The starting design was a nanobody directed at the AraC/XylS-type helix-turn-helix domain of NimR, a transcriptional regulator from Escherichia coli. It sat against a largely helical surface and touched it with all three CDR loops.

Target sequence: PKIRTMVEMMAKGPVEWGALGQWAGFFAMSERNLARLIVKETGLSFRQWRQQLQLIMALQGLVKGDTVQKVAHTLGYDSTTAFITMFKKGLGQTPGRYIAR

Starting nanobody: QVQLQESGGGLVQPGGSLRLSCAASGRTFSTLASGWFRQAPGKGREFVASIILLVNVADYTDSVKGRFTISRDNAKNTMYLQMNNLKPEDTATYYCARSNLVVNLDKSEGYNHWGQGTQVTVSS

Here is the predicted structure of the unmutated complex.
Amino acid sequence: PKIRTMVEMMAKGPVEWGALGQWAGFFAMSERNLARLIVKETGLSFRQWRQQLQLIMALQGLVKGDTVQKVAHTLGYDSTTAFITMFKKGLGQTPGRYIAR
Amino acid sequence: QVQLQESGGGLVQPGGSLRLSCAASGRTFSTLASGWFRQAPGKGREFVASIILLVNVADYTDSVKGRFTISRDNAKNTMYLQMNNLKPEDTATYYCARSNLVVNLDKSEGYNHWGQGTQVTVSS
């Protein structure tokens, strides 16, 4: 329910939902209770879980045919290089190589 | 929690085809990827295929590329492995798995729920 709502809202576009407190405020919950819910439902901390969603959103954009630059911008990265570094650390290859496989 | 049940295994001649199914019971929106592994007698589990569910991005071990296709029924909690042009070296127990991550999907450590396995035997 709340986790699904977070996924749906993030998928609608780039939103600065980087802070647990913003989500806690949105759901009218304490940060502690929301953090516990995320671990209970996903097995991950909020930060880890958010990173997984960023990787999925990146793949979604790349599969749709968006450029690496557009995907980086949509996810809120200041530079394409920063995005490529995050993506490679997460998925083991650069965005271009990952999609070409 | 999440329970996985494979089906569709059996005995088939070389060159034949089988479709494996992996039904999940118990629902969780924490599942981000699914995969197939196999284990031949006396060997460890090896990666066969994976799929990232929200984007349907698939990956395969080299020896099955072009012969095996991983897929998912969008209306059900069921994943499939279509295996074509089967060879004796494909003989193994096949396991399905689910992950709450999209990393390390080519390694068993990337998965946190496993099925019980279904036997595939390719023999003349």

Residues are numbered sequentially along each chain, not by an antibody scheme. In CDR1, F29 and S30 met target E41 and T42, while L32 lay against target Q52 and I56. CDR2 covered target I56, L59, Q60 and Y98, and its D59 formed a salt bridge with target R101. In CDR3, N100 through V103 ran past target T42, L44, Q52, L55, I56 and G90.

All structures, and all verdicts on whether binding improved, weakened or held, came from computation rather than experiment. Each round was compared with the parent sequence, the best design up to that point.

## Round 1: S30N

S30N came out behind in the prediction. The CDR1 serine had hydrogen-bonded to the backbone of target E41 and rested on T42. Asparagine can also donate a hydrogen bond, though with different reach and geometry. The variant could not be placed reliably, so the cause stayed unclear.

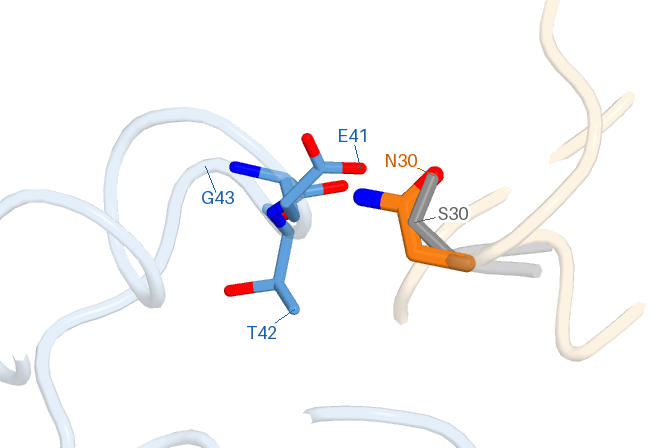
S30N laid onto the parent's pose, with the old side chain in gray, the new one in orange, and target E41, T42 and G43 in blue. Here and below, any dashes link polar atoms that lie close in one sampled model; the text follows the consensus of the predictions, so the two can differ.

## Round 2: V103T

With V103T, predicted affinity rose sharply. Both side chains lay against target G90, and the new contact appeared far away in CDR1, a backbone hydrogen bond from F29 to target R4. Threonine keeps valine's branched shape but trades a methyl for a hydroxyl, which may have suited a partly polar spot, although the local contacts did not explain the gain. This variant became the parent sequence.

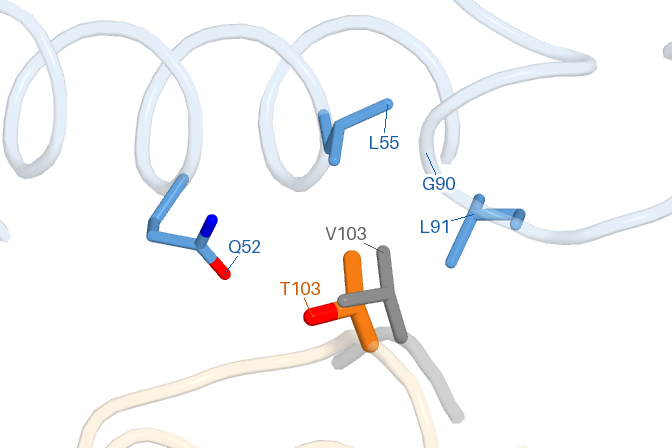
V103T beside target Q52, L55, G90 and L91.

## Round 3: T28V+L32V

T28V+L32V fell far behind in the prediction. In the parent, the backbone of T28 bonded to target R4, and L32 filled a mostly hydrophobic patch of target V7, W49, Q52 and I56. The variant had no trustworthy pose. A shorter valine might have underfilled that patch, but the two mutations could not be separated.

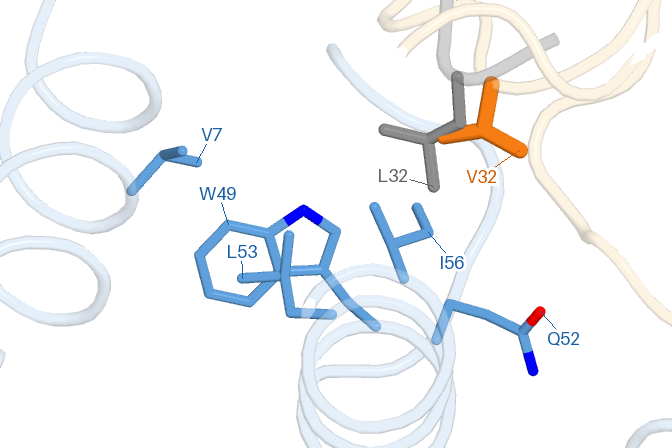
L32V among target V7, W49, Q52, L53 and I56.

## Round 4: D59K+T103I

Predicted affinity dropped steeply with D59K+T103I. Lysine reversed the charge that had paired with target R101 and lay on target Y98 instead. Isoleucine still touched target G90, but F29 lost target P1 and R4, and L32 lost target Q52. Either the broken salt bridge or the larger, nonpolar residue at 103 could have been responsible.

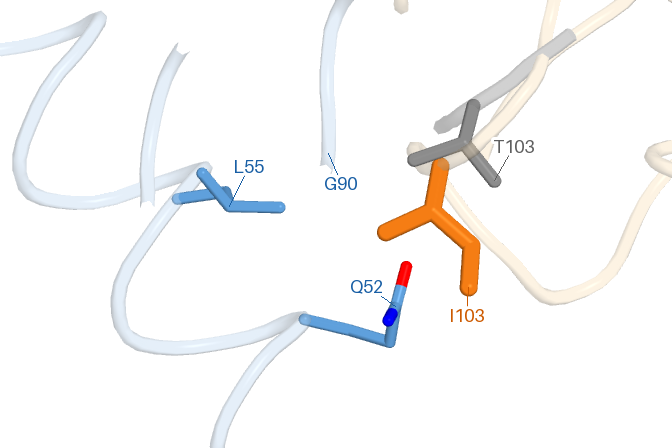
T103I near target Q52, L55 and G90.

## Round 5: F29Y+D59F

F29Y+D59F also came out far behind in the prediction. Tyrosine left target P1 and R4 to hydrogen-bond with target E41, while F59 exchanged the salt bridge for contact with target Y98. V102 picked up target L91, but L32 slipped off target W49 and Q52. Rounds 4 and 5 both removed D59, which hinted at its value without isolating it.

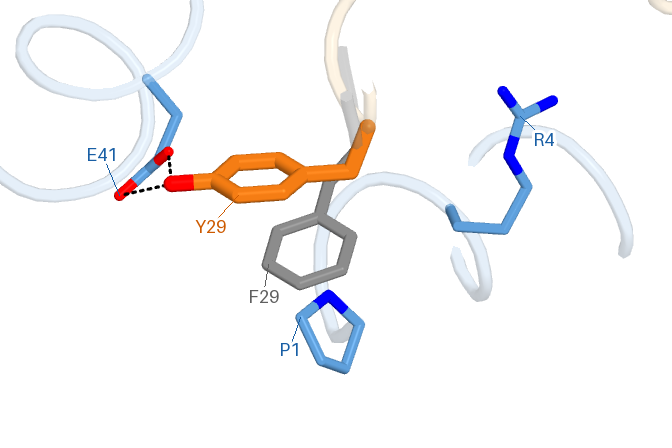
F29Y with target P1, R4 and E41.

## Round 6: L54I

L54I left predicted affinity essentially unchanged. The CDR2 leucine had touched target V7, and isoleucine reached A11 and I56 as well. Both isomers suit such nonpolar neighbours, and the wider contact brought no advantage, so leucine stayed.

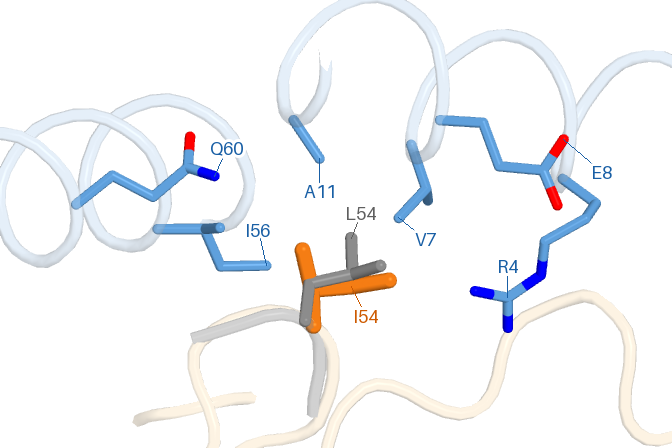
L54I facing target V7, A11, I56 and their neighbours.

## Round 7: T31E+V102W

T31E+V102W caused a large fall in predicted affinity. The parent's T31 and V102 had made backbone hydrogen bonds to target R4 and Q52 respectively, with the valine nestled against L55 and I56. The variant adopted a different pose, in which E31 had no lasting contact and W102 lay on target A11, L53, I56 and M57. Tryptophan may have been too bulky for the original site, though the glutamate could also have contributed.

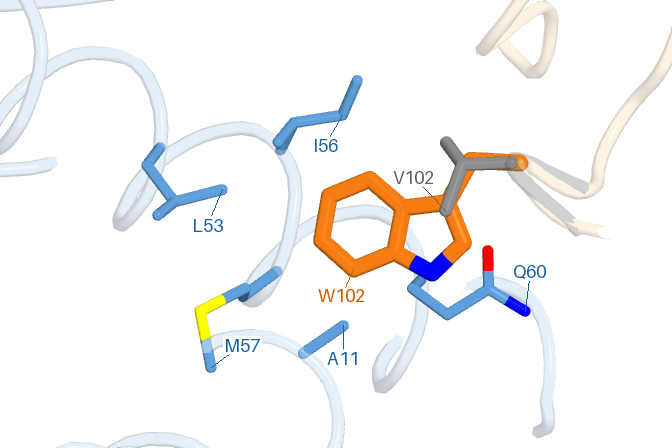
V102W near target A11, L53, I56 and M57, with the old binder laid onto the new pose.

## Round 8: A58W+L101F

The prediction put A58W+L101F behind the parent sequence. Binder position 58 kept its backbone hydrogen bond to target R101, and binder F101 touched target L44 and Q52 just as leucine had. The contacts therefore offered no explanation, although either aromatic ring might have been awkward to accommodate.

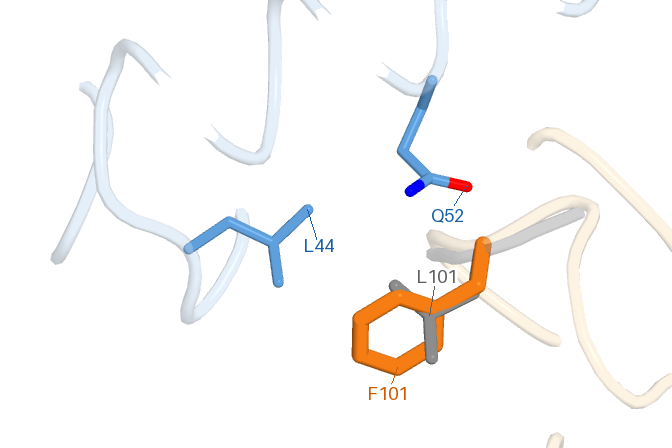
L101F against target L44 and Q52.

## Round 9: F29S

F29S finished level in the prediction. Phenylalanine had touched target P1 and bonded to R4 through its backbone, whereas serine simply rested against R4. Meanwhile R27 gained target E41 and L32 gained target L53. The aromatic ring seemed dispensable, but the parent was retained.

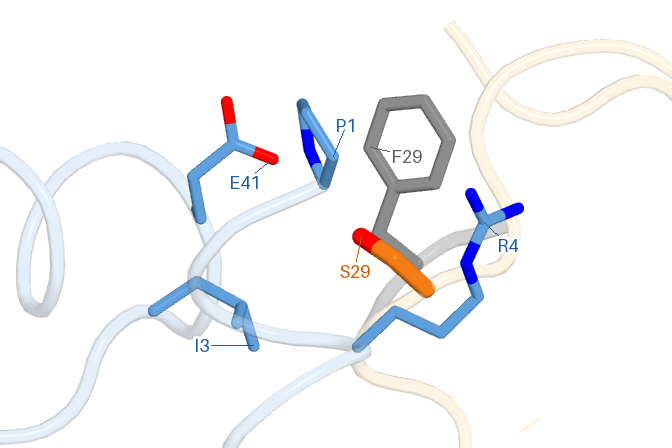
F29S near target P1, I3, R4 and E41.

## Round 10: L54Y

Predicted affinity held about steady with L54Y. Tyrosine kept target V7 and added A11, while F29 lost its backbone bond to target R4. Together with L54I, this suggested that position 54 had room for quite different shapes. Leucine again stayed.

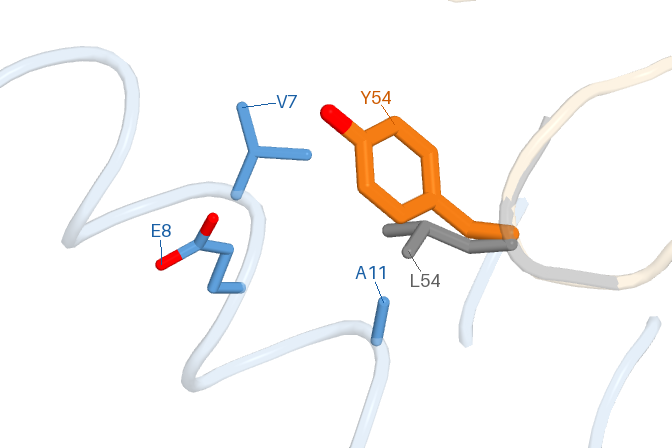
L54Y beside target V7, E8 and A11.

## Round 11: T103A

T103A lowered predicted affinity. Where threonine had sat against target G90, alanine only grazed Q52, G90 and L91. F29 lost target P1 and R4, S30 changed how it bonded to target E41, and I52 and V55 gained target I56. Since threonine had outdone both valine and alanine, the site probably favored its combination of modest bulk and a hydroxyl.

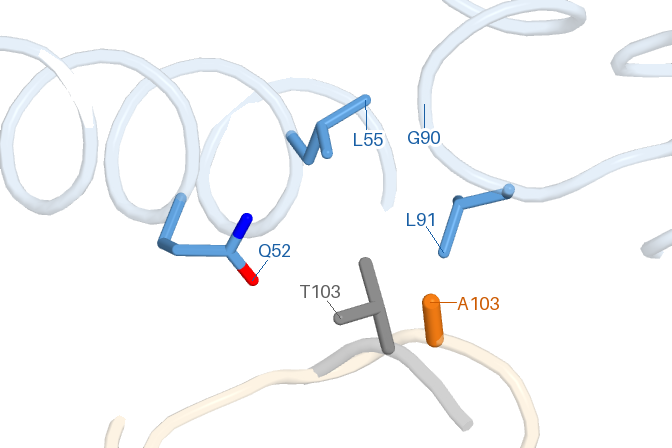
T103A with target Q52, L55, G90 and L91.

## Round 12: L32S

L32S landed far behind in the prediction. Leucine had spanned target V7, W49, Q52 and I56, but serine merely brushed I56. F29 also lost target P1 and R4, and a new contact between V55 and target I56 did not compensate. A small polar residue probably left the hydrophobic patch poorly covered.

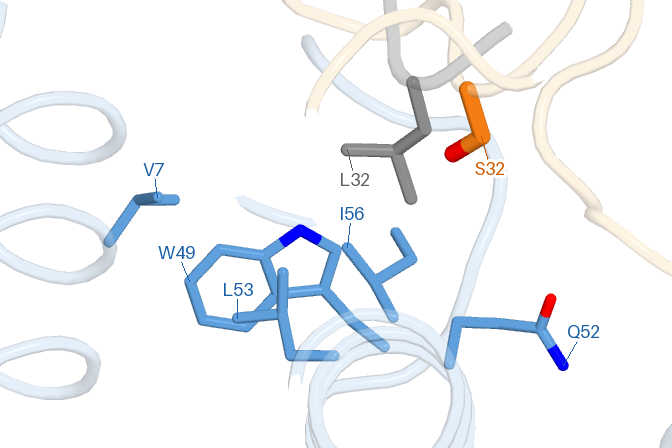
L32S among target V7, W49, Q52, L53 and I56.

## Round 13: S30W

S30W made no real difference to predicted affinity. Serine had engaged target E41 and T42. Tryptophan spread over I3, R4, V7 and W49 as well, and bonded to E41 backbone to backbone. N100 and V102 gained target L44 and L91 respectively, but F29 lost target P1 and R4, so gains and losses may have cancelled. Serine was kept, and the tolerance for tryptophan argued against size alone as the problem with S30N.

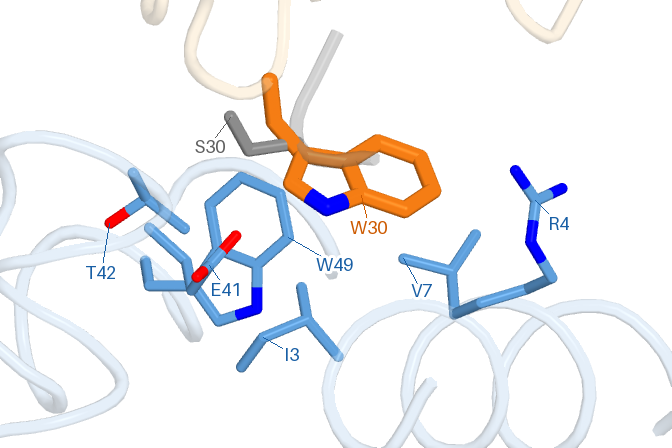
S30W across target I3, R4, V7, E41, T42 and W49.

## Round 14: L101V

L101V came out ahead in the prediction. The shorter valine kept leucine's contacts with target L44 and Q52, while F29 now packed against target R4 and L32 reached target L53. A compact side chain in CDR3 may have let CDR1 settle more snugly. The mutation joined V103T in the parent sequence.

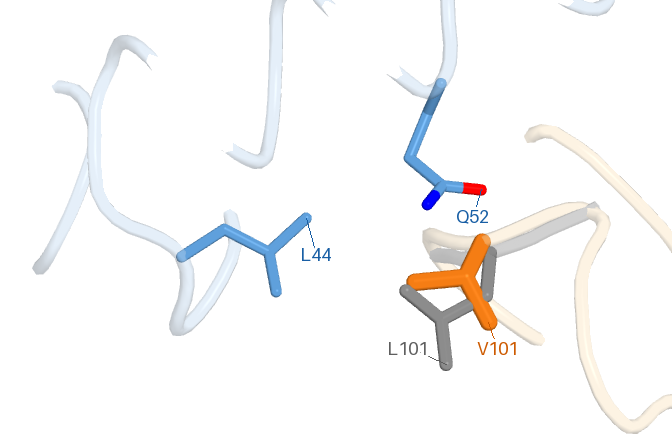
L101V against target L44 and Q52.

## Round 15: A58T+G110A

Predicted affinity rose with A58T+G110A. Threonine preserved the backbone hydrogen bond to target R101, and CDR3 position 110 had no persistent target contact before or after. The interface did not account for the gain. Threonine favors extended strands and alanine is less flexible than glycine, so either might have steadied the nanobody. Both were carried forward.

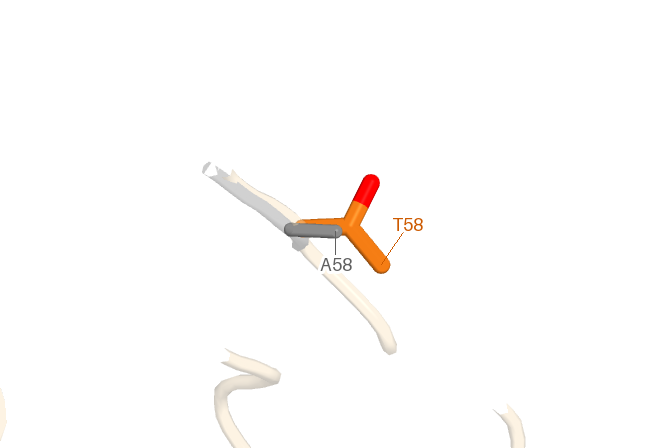
A58T, with no target residue close enough to be drawn.

## Round 16: L32A

L32A sent predicted affinity far down. Leucine had covered target V7, W49, L53 and I56, whereas alanine scarcely reached I56. L54 lost target V7, F29 moved its packing from target R4 to E41, and T103 gained a hydrogen bond to target Q52. Because nonpolar alanine fared poorly just as serine had, lost hydrophobic bulk was the likeliest shared cause.

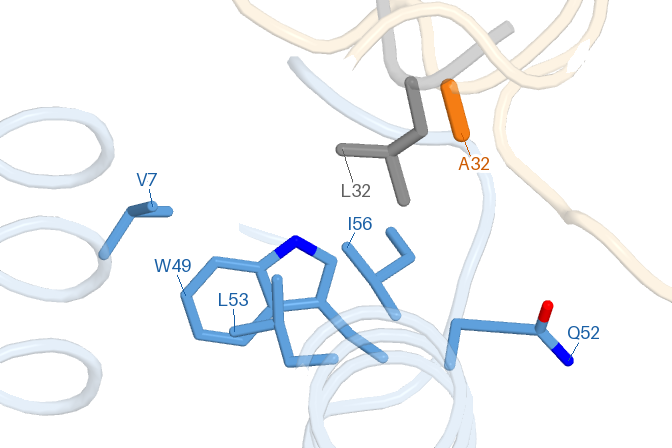
L32A among target V7, W49, Q52, L53 and I56.

## Round 17: V57I

V57I roughly matched the parent sequence in the prediction. Valine had rested on target Y98, and the longer isoleucine added L59 and V63. These hydrophobic neighbours accepted the extra carbon without rewarding it, and valine stayed.

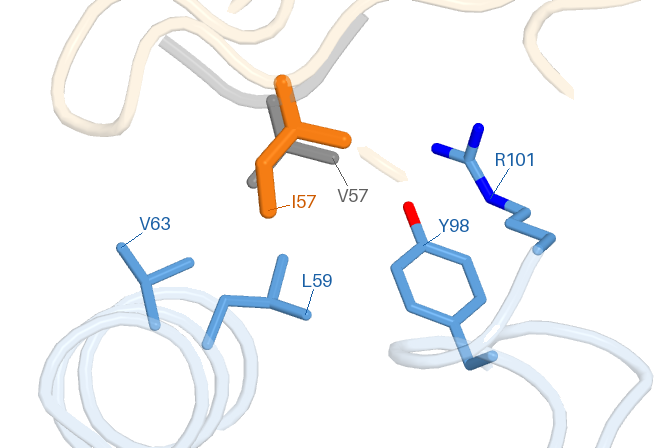
V57I near target L59, V63, Y98 and R101.

## What the predictions favor

The best design was that of round 15, carrying A58T+L101V+V103T+G110A. It came out far ahead of the start in the prediction, with a confidently modelled interface.

Final nanobody: QVQLQESGGGLVQPGGSLRLSCAASGRTFSTLASGWFRQAPGKGREFVASIILLVNVTDYTDSVKGRFTISRDNAKNTMYLQMNNLKPEDTATYYCARSNVVTNLDKSEAYNHWGQGTQVTVSS

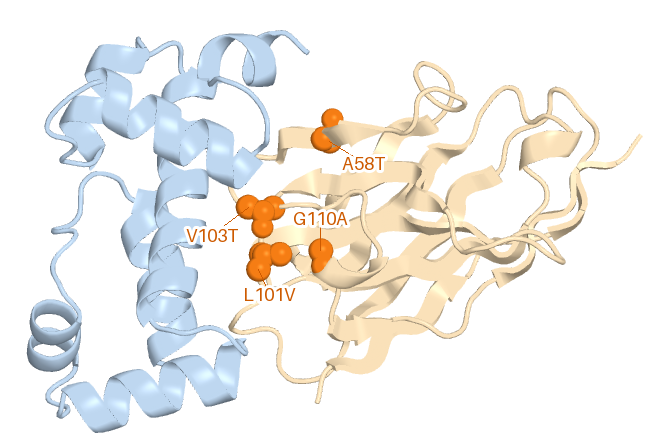
The final complex, with the target in pale blue, the binder in pale orange and side chains that differ from the start as orange spheres.

The predictions most clearly favored a full-sized hydrophobic side chain at binder position 32, where leucine covered target V7, W49, L53 and I56. In CDR3 they favored compact residues: valine at 101 against target L44 and Q52, and threonine at 103 against G90. Between them, V102 sat on target L55 and I56, although it was never changed alone.

Hydrogen bonds involving backbone atoms surrounded this core, linking T28, F29 and T31 to target R4, S30 to E41, T58 to R101, N100 to T42 and V102 to Q52. Binder R27 formed a salt bridge with target E41. D59 seemed worth keeping beside target R101, though its salt bridge was absent from the final model.

Binder positions 29, 54 and 57 tolerated the single substitutions tried, and touching more of the target did not by itself raise predicted affinity. The predictions argued against shrinking L32, placing asparagine at 30, or using alanine or valine at 103. More tentatively, since these changes came in pairs, they disfavored replacing D59 or putting bulky aromatics at 58, 101 or 102.